Q: The target is a YkuS family protein from Proteinivorax, and the binder is an 81-residue minibinder. Structures and outcomes alike are computed here, not measured: each variant is judged on its predicted complex with the target and on how well that predicted interface rates.
Target sequence: MKKVVAIDTGLQSYKERLEKAGFRVIDLSEQYQFPSAVVVKNKSSVDELANPINEVPILESSSVSEATIVEVINSKIYH
Starting binder sequence: SEEDELLDAVQEEAFKVLLTALRMARLGASEEAIKAYIEESIRTFVAARGLTPEQQEEVAQFFRQANRAILRQVREREARQ

Co-folded model of the target and the binder:
Amino acid sequence: MKKVVAIDTGLQSYKERLEKAGFRVIDLSEQYQFPSAVVVKNKSSVDELANPINEVPILESSSVSEATIVEVINSKIYH
Amino acid sequence: SEEDELLDAVQEEAFKVLLTALRMARLGASEEAIKAYIEESIRTFVAARGLTPEQQEEVAQFFRQANRAILRQVREREARQ
């Protein structure tokens, strides 16, 4: 089944690449879903937005380009 | 799609299981009791569907991962007693 990636609002180009790669992409504000990874603009806001029960990789858009996002997420999820 | 429908079902059921596991933890249930509930929930979910062995393992790992934090918290609580 597909892996789920939660993204910050305004990261549309990241969303499009992740969807093309076969991920289900959800907004960080969506409740009651278990993402396998999270992409945010700023890690300092994650404690307010991320589900604390799910310990998942968190990536910043300033640190990982849209060109490399799929490769980086795959390395974190699939090893 | 069929894959999307399975993912939706797994997400919904895993959330219900997590809420129950959290209630069990608040009521003082042991790590063993909560694990047993999670494993029974996996068996029930899988038995209701015609899943391949690979899909069954993916579902099981999903349910277990979703409850990893609560099981760790309960284990740590028990270690202090």
Take the starting binder as the reference. What does E3A+R68E do, with Glu3 near the start of helix 1 and Arg68 in helix 3?

A: The variant is predicted to be strongly deleterious. In the reference, Glu3 packs against target Met1 and its side chain hydrogen-bonds to the backbone of target Lys2, while Arg68 forms a salt bridge with target Glu55. Alanine is too short and nonpolar to replace the first hydrogen bond, and glutamate at 68 would set a negative charge near another. Either could contribute, but the variant has no reliably predicted placement on the target, so its own contacts cannot be read. The reference stays.

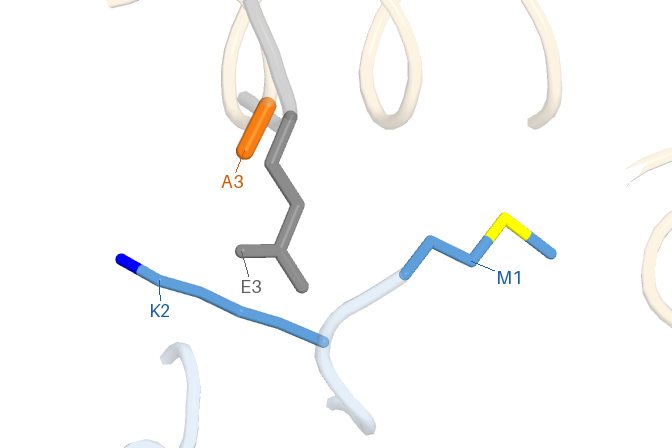
E3A laid onto the earlier design's pose, with the old side chain in gray, the new one in orange and target residues Met1 and Lys2 in blue. Dashes in these pictures mark polar contacts in a single prediction; the text follows the consensus of the predictions, so the two can differ.

Q: What about D4Y+F15N, both in helix 1?

A: This pair is strongly disfavored by the calculation. Asp4 of the reference forms salt bridges with target Lys2 and Arg24, and its backbone also hydrogen-bonds to Arg24. Phe15 packs on target Tyr32 and Phe34. Tyrosine removes a negative charge that faces two positive ones, and asparagine puts a polar group among aromatic rings, so both substitutions plausibly hurt. They are not separated, and no dependable pose emerges. The reference is unchanged.

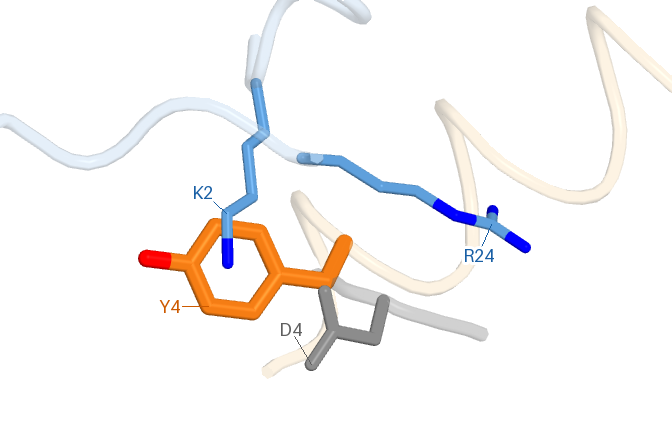
D4Y beside target residues Lys2 and Arg24.

Q: And D8G+E58D, the first in helix 1 and the second in helix 3?

A: Binding is predicted to be severely impaired. Asp8 makes a salt bridge with target Arg24, and the side chain of Glu58 hydrogen-bonds to the backbone of target Met1. Glycine has no side chain with which to keep the salt bridge, whereas aspartate at 58 retains the acid in a shorter form. That makes D8G the likelier problem, though this variant alone cannot prove it, and the model offers no trustworthy interface to inspect. The reference stays.

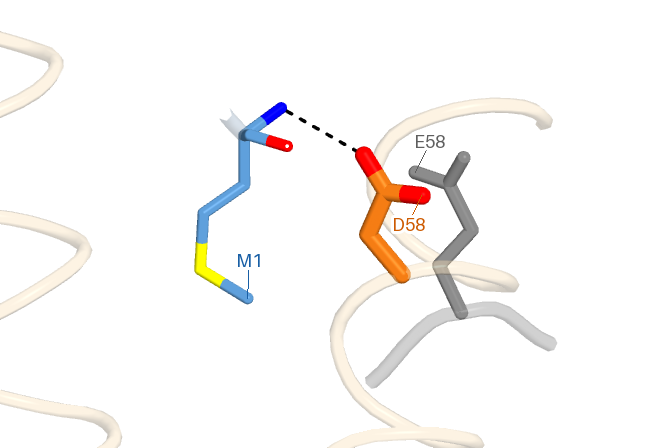
E58D beside target residue Met1.

Q: Next is E3D+R72F, at the start of helix 1 and in helix 3.

A: The pair is predicted to improve binding, and it becomes the new reference. Asp3 still packs on target Met1, and its side chain now hydrogen-bonds to the backbone of both Met1 and Lys2. Phe72 gives up the salt bridge that Arg72 made with target Glu55 and gains no steady contact in return. Elsewhere, Leu6 now packs on Met1, and Gln11 trades its contacts with target Gln33 and Phe34 for a hydrogen bond to Arg24. The added contacts around Met1 and Lys2 may explain the gain, but the share due to each substitution is unknown.

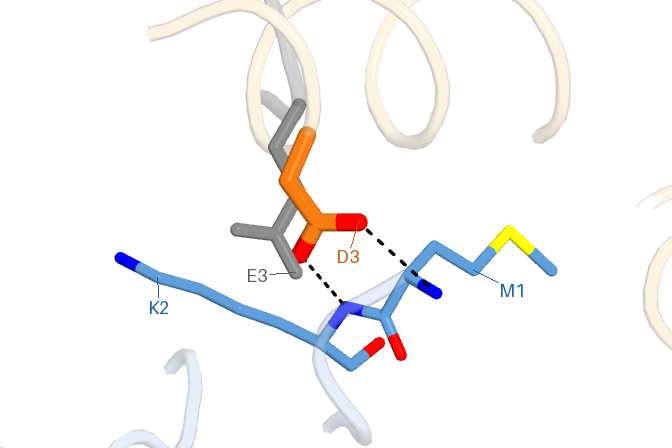
E3D beside target residues Met1 and Lys2.

Q: With Asp3 and Phe72 now in place, what does F62Y+Q73N do in helix 3?

A: It is predicted to be deleterious, though the complex is still modelled. Tyr62 touches the same target residues as Phe62 did, Met1 and Phe34. Position 73 has no steady target contact before or after. What disappears is the packing of the binder's Ala14 and Leu18 on target Phe34. Tyrosine's extra hydroxyl may suit this greasy patch less well than plain phenylalanine, but that is an inference. The reference stays.

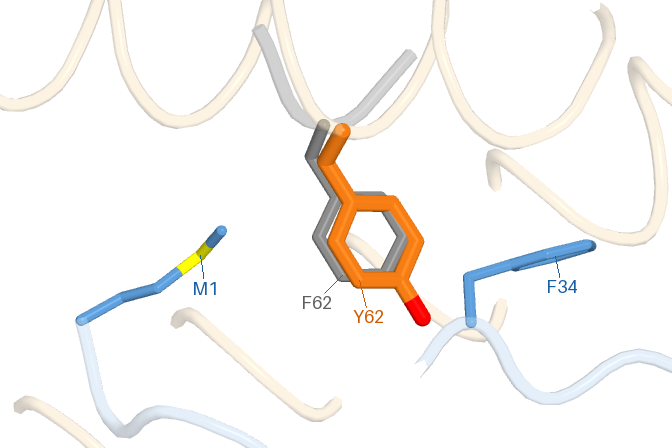
F62Y beside target residues Met1 and Phe34.

Q: What happens with L7H+D8E, neighbors in helix 1?

A: The variant is predicted to bind far more weakly. Leu7 packs on target Met1, Lys2, Val4 and Arg24, and Asp8 holds its salt bridge with Arg24. Histidine is more polar than leucine and may fit such a contact poorly. Glutamate keeps the charge of aspartate but is longer, so charge alone gives no reason to blame it. With no confident complex, the two effects cannot be divided. The reference is kept.

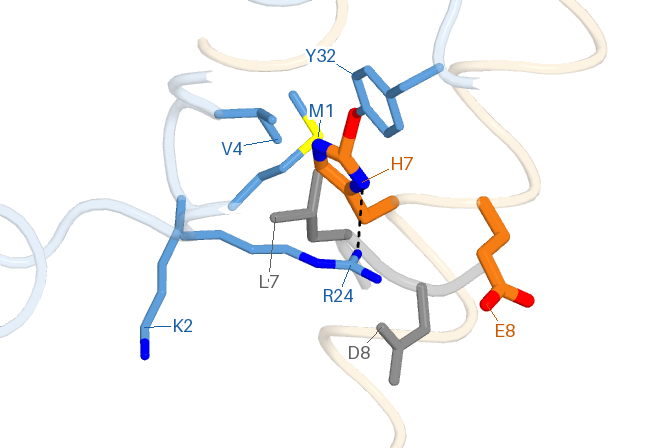
L7H and D8E beside target residues Met1, Lys2, Val4, Arg24 and Tyr32.

Q: Now V10I+A14V, two slightly larger side chains on helix 1.

A: Together they are predicted to destabilize the complex strongly. Val10 packs on target Met1 and Ala14 on target Phe34. Both replacements stay hydrophobic, so lost greasiness is not the issue; added bulk where the helix meets the target is a possible cause. The prediction no longer settles on an interface, which leaves that untested. The reference stands.

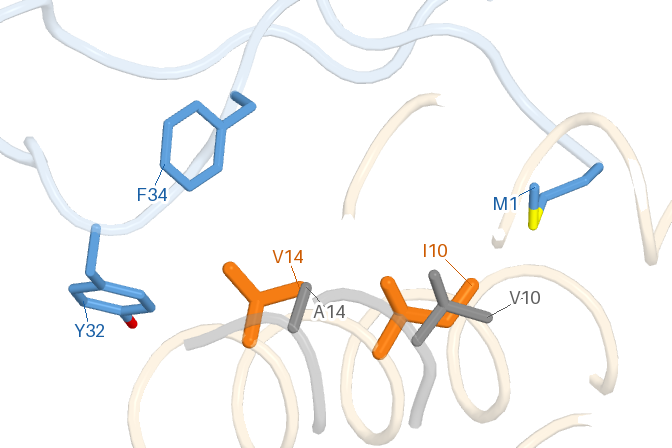
A14V and V10I beside target residues Met1, Tyr32 and Phe34.

Q: How does D8L+E58Y fare, one substitution in helix 1 and one in helix 3?

A: It is strongly disfavored by the calculation. Two acids vanish at once: Asp8, paired with target Arg24, and Glu58, whose side chain hydrogen-bonds to the backbone of target Met1. Neither leucine nor tyrosine carries a negative charge, so neither can restore the salt bridge at 8 or offer an acid at 58. That probably matters in a region rich in positive charge, but the blame cannot be split and no usable pose results. The reference remains.

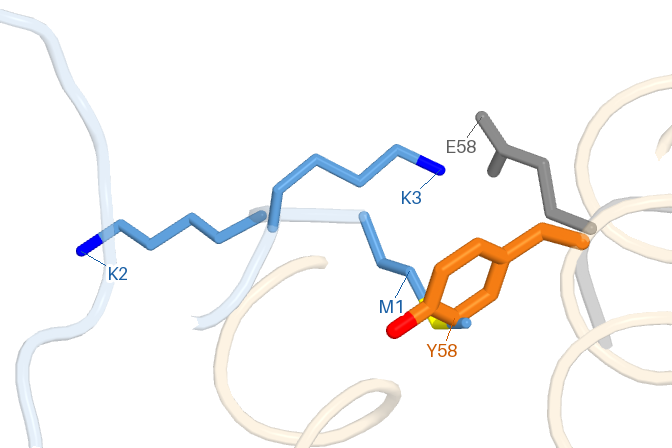
E58Y laid onto the earlier design's pose, beside target residues Met1, Lys2 and Lys3.

Q: What about D4I+L6Y+L7V+Q65A, three substitutions in helix 1 and one in helix 3?

A: The set is predicted to be heavily deleterious. Asp4 bridges target Lys2 and Arg24, Leu6 packs on Met1, and Leu7 covers Met1, Lys2, Val4 and Arg24. Gln65 makes only slight contact with target Asn54 and Val56. Isoleucine cannot replace the charge of Asp4, and valine is smaller than leucine, so lost pairing and lost coverage are both plausible. Four simultaneous changes and no credible pose leave the cause open. The reference is unchanged.

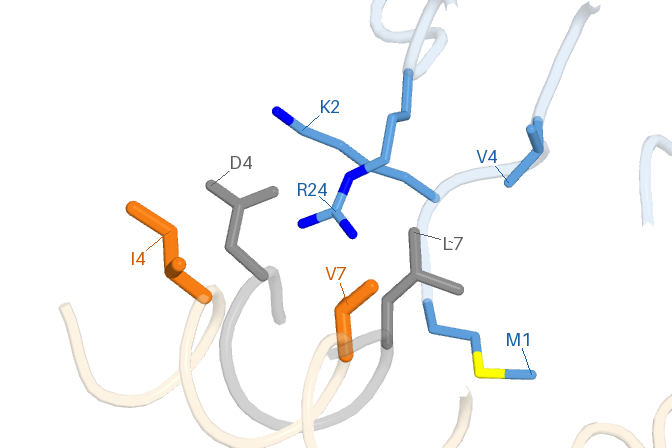
L7V and D4I laid onto the earlier design's pose, beside target residues Met1, Lys2, Val4 and Arg24.

Q: And D8Y+A69I, in helix 1 and helix 3?

A: Binding is predicted to be greatly impaired. Tyrosine replaces the acid that pairs with target Arg24, a loss that could be costly. Ala69 has no steady target contact in the reference, so its contacts give no clear reason for isoleucine to matter, although a larger side chain there could still interfere. The placement is again unreliable. The reference stays.

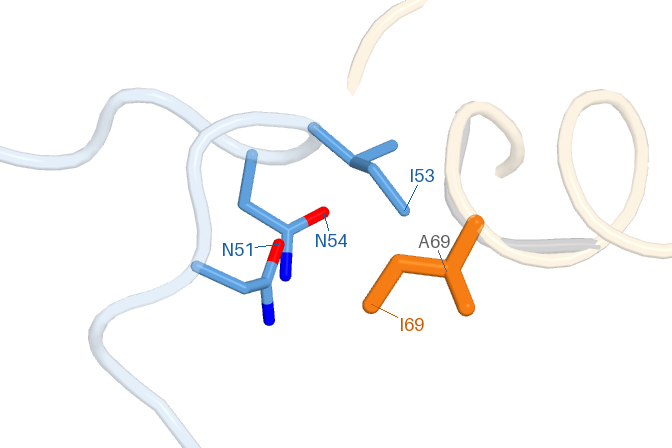
A69I laid onto the earlier design's pose, beside target residues Asn51, Ile53 and Asn54.

Q: Next, L18F+E58D+Q61E+Q65R, the first in helix 1 and the others in helix 3.

A: This variant is predicted to bind more tightly and becomes the reference. Phe18 packs on target Tyr32 as well as Phe34, where Leu18 reached only Phe34. Asp58 keeps the hydrogen bond to the backbone of Met1, packs on that residue and adds a salt bridge with target Lys3. Glu61, replacing a glutamine without steady contact, also pairs with Lys3. Arg65 hydrogen-bonds to the backbone of Phe34 and Pro35 and to Ser36, and packs on Pro35 and Ser36. Aromatic contact and opposite charges both fit the result, but no single substitution can claim it.

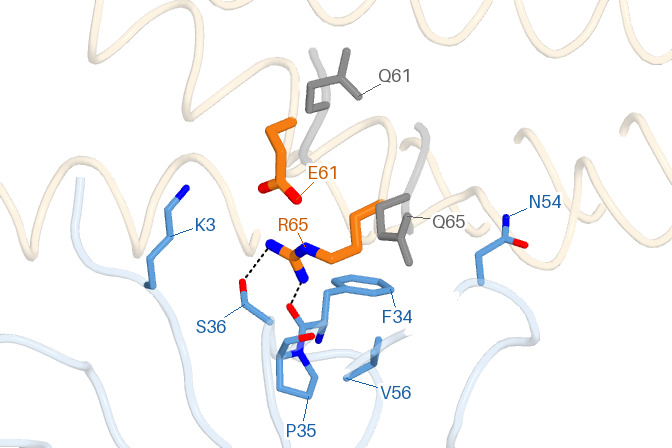
Q65R and Q61E beside target residues Lys3, Phe34, Pro35, Ser36, Asn54 and Val56.

Q: From that reference, what does Q11E+F18V do in helix 1?

A: It is predicted to be strongly deleterious. Gln11 hydrogen-bonds to target Arg24 and Gln33, including the backbone of Gln33, and Phe18 packs on Tyr32 and Phe34. Valine is smaller and lacks an aromatic ring, so it probably covers those two residues less well. Glutamate might be expected to suit Arg24, so the contacts do not explain why it would hurt. No firm pose is available to separate the two. The reference is kept.

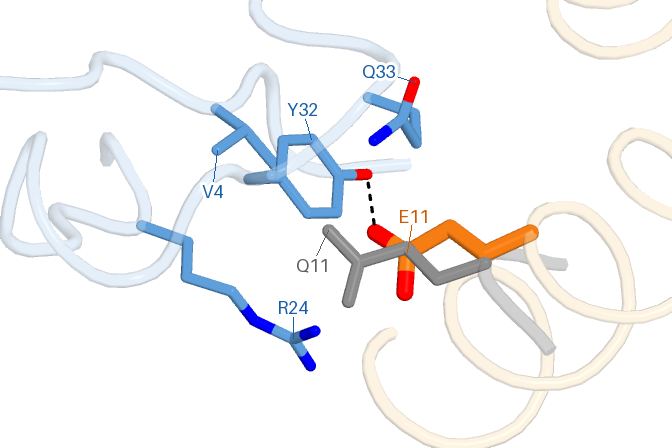
Q11E beside target residues Val4, Arg24, Tyr32 and Gln33.

Q: What of Q11M+F15P, also in helix 1?

A: The pair is favored by the calculation and is carried forward. Met11 gives up the hydrogen bonds of Gln11 and packs on target Val4 and Gln33. Pro15 packs on Tyr32 and Phe34, where Phe15 touched only Tyr32, and the binder's Leu19 now also meets Tyr32. The salt bridge between Asp58 and target Lys3 is lost. More hydrophobic contact may account for the improvement. Proline is often disruptive inside a helix, so its acceptance here is a surprise that the contacts do not fully explain.

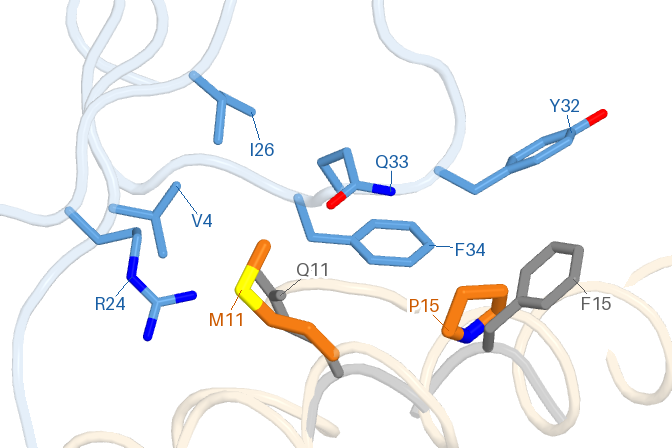
Q11M and F15P beside target residues Val4, Arg24, Ile26, Tyr32, Gln33 and Phe34.

Q: With Met11 and Pro15 in the reference, what does R26Q+Q73N do, in helix 1 and helix 3?

A: It is predicted to be neutral. Position 26 has no steady target contact with either side chain, and Asn73 gains only a faint touch on target Ile53. Residues so little involved in the interface would be expected to matter little. The reference stays as it is.

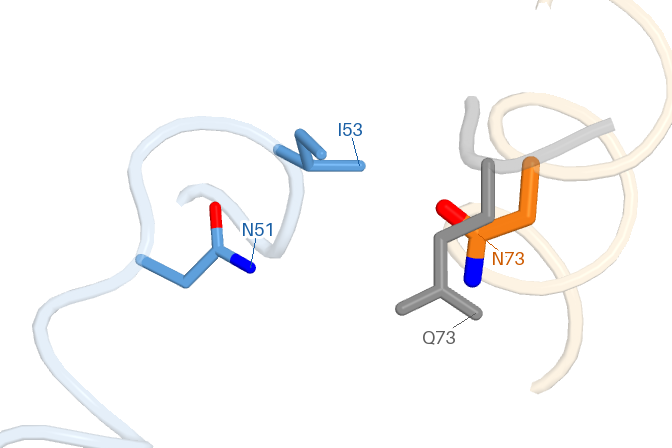
Q73N beside target residues Asn51 and Ile53.

Q: And V10L+D58A+A66I+A69F, the first in helix 1 and the rest in helix 3?

A: The calculation strongly disfavors it. Val10 packs on target Met1; Asp58 packs there too and hydrogen-bonds to its backbone through the side chain. Ala66 packs on Phe34, and Ala69 lightly touches Ile53 and Asn54. Alanine at 58 removes the acid, while the other three substitutions add bulk; either change could be harmful. Without a dependable pose, the four cannot be ranked. The reference is retained.

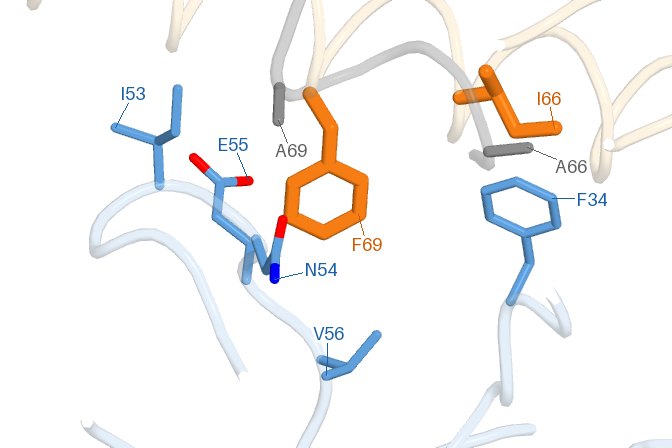
A69F and A66I laid onto the earlier design's pose, beside target residues Phe34, Ile53, Asn54, Glu55 and Val56.

Q: What does V17I+N67K do, in helix 1 and helix 3?

A: It has no appreciable predicted effect. Neither position has a steady target contact before or after. Other contacts do shift: Asp3 loses its hydrogen bonds to the backbone of Met1 and Lys2, and Val10 loses its packing on Met1, while Phe18 gains target Pro52, and Ala69 and Ile70 gain Phe34. These gains and losses may offset each other, but the contacts do not settle it. The reference is not replaced.

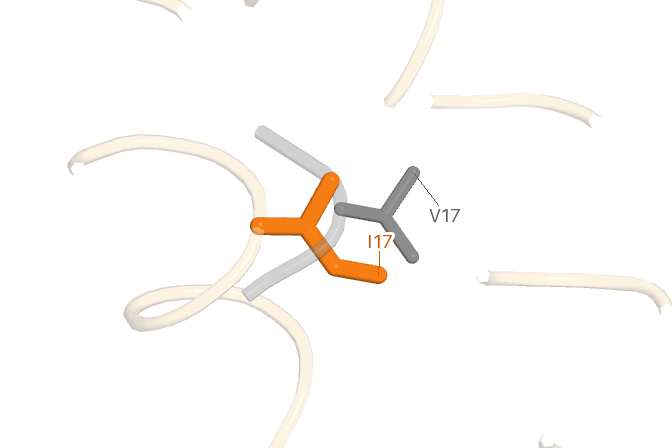
V17I, with no target residue close enough to be drawn.

Q: Which design is the overall best, then?

A: It is the reference that carries E3D+Q11M+F15P+L18F+E58D+Q61E+Q65R+R72F. It is predicted to bind far more tightly than the starting binder, with a confidently modelled interface.
Final binder sequence: SEDDELLDAVMEEAPKVFLTALRMARLGASEEAIKAYIEESIRTFVAARGLTPEQQEDVAEFFRRANRAILFQVREREARQ

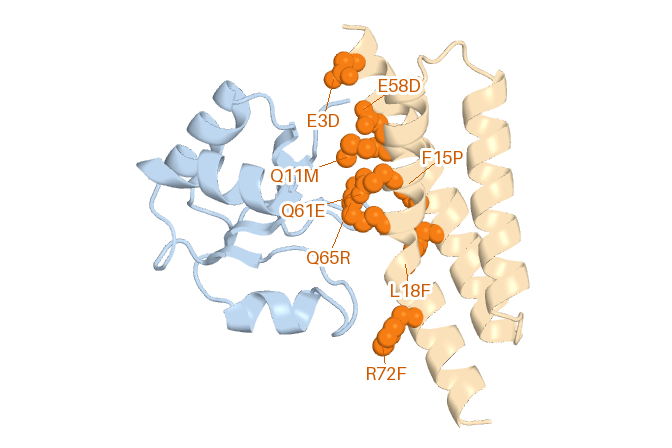
The whole final complex, with the target in pale blue, the binder in pale orange and the side chains that differ from the start as orange spheres.

Q: What does this target want from a binder?

A: The predictions favor acids facing the target's positive patch at Lys2, Lys3 and Arg24. Aspartate at binder positions 4 and 8 pairs with that patch, and every variant that changes either one is strongly disfavored, though always alongside other substitutions. Aspartate at 3 and an acid at 58 reach the backbone near Met1; alanine at either position, or tyrosine at 58, appears only in strongly disfavored variants. Glu61 adds a partner for Lys3.

Between those acids, the predictions favor hydrophobic side chains of the right size. Leu6 and Leu7 cover Met1, and Leu7 extends to Val4. Position 10 is best left as valine, and 14 and 66 as alanine, since larger replacements occur only in strongly disfavored combinations. Met11 suits Val4 and Gln33.

Around Tyr32 and Phe34, the favored choices are phenylalanine at 18 and 62 and, less predictably, proline at 15; asparagine at 15 and valine at 18 belong to strongly disfavored pairs. Arg65 suits the loop from Phe34 to Ser36, and Phe72 ends up packing on Ile53.

The things to avoid are losing the acids at 4 and 8, placing polar groups in the greasy contacts, and adding bulk at 10, 14, 66 or 69. Positions 17, 26, 67 and 73 look tolerant, at least for the substitutions tried in the two neutral pairs. Because the substitutions always come in groups, each of these lessons is a predicted tendency, not a proven rule for one residue.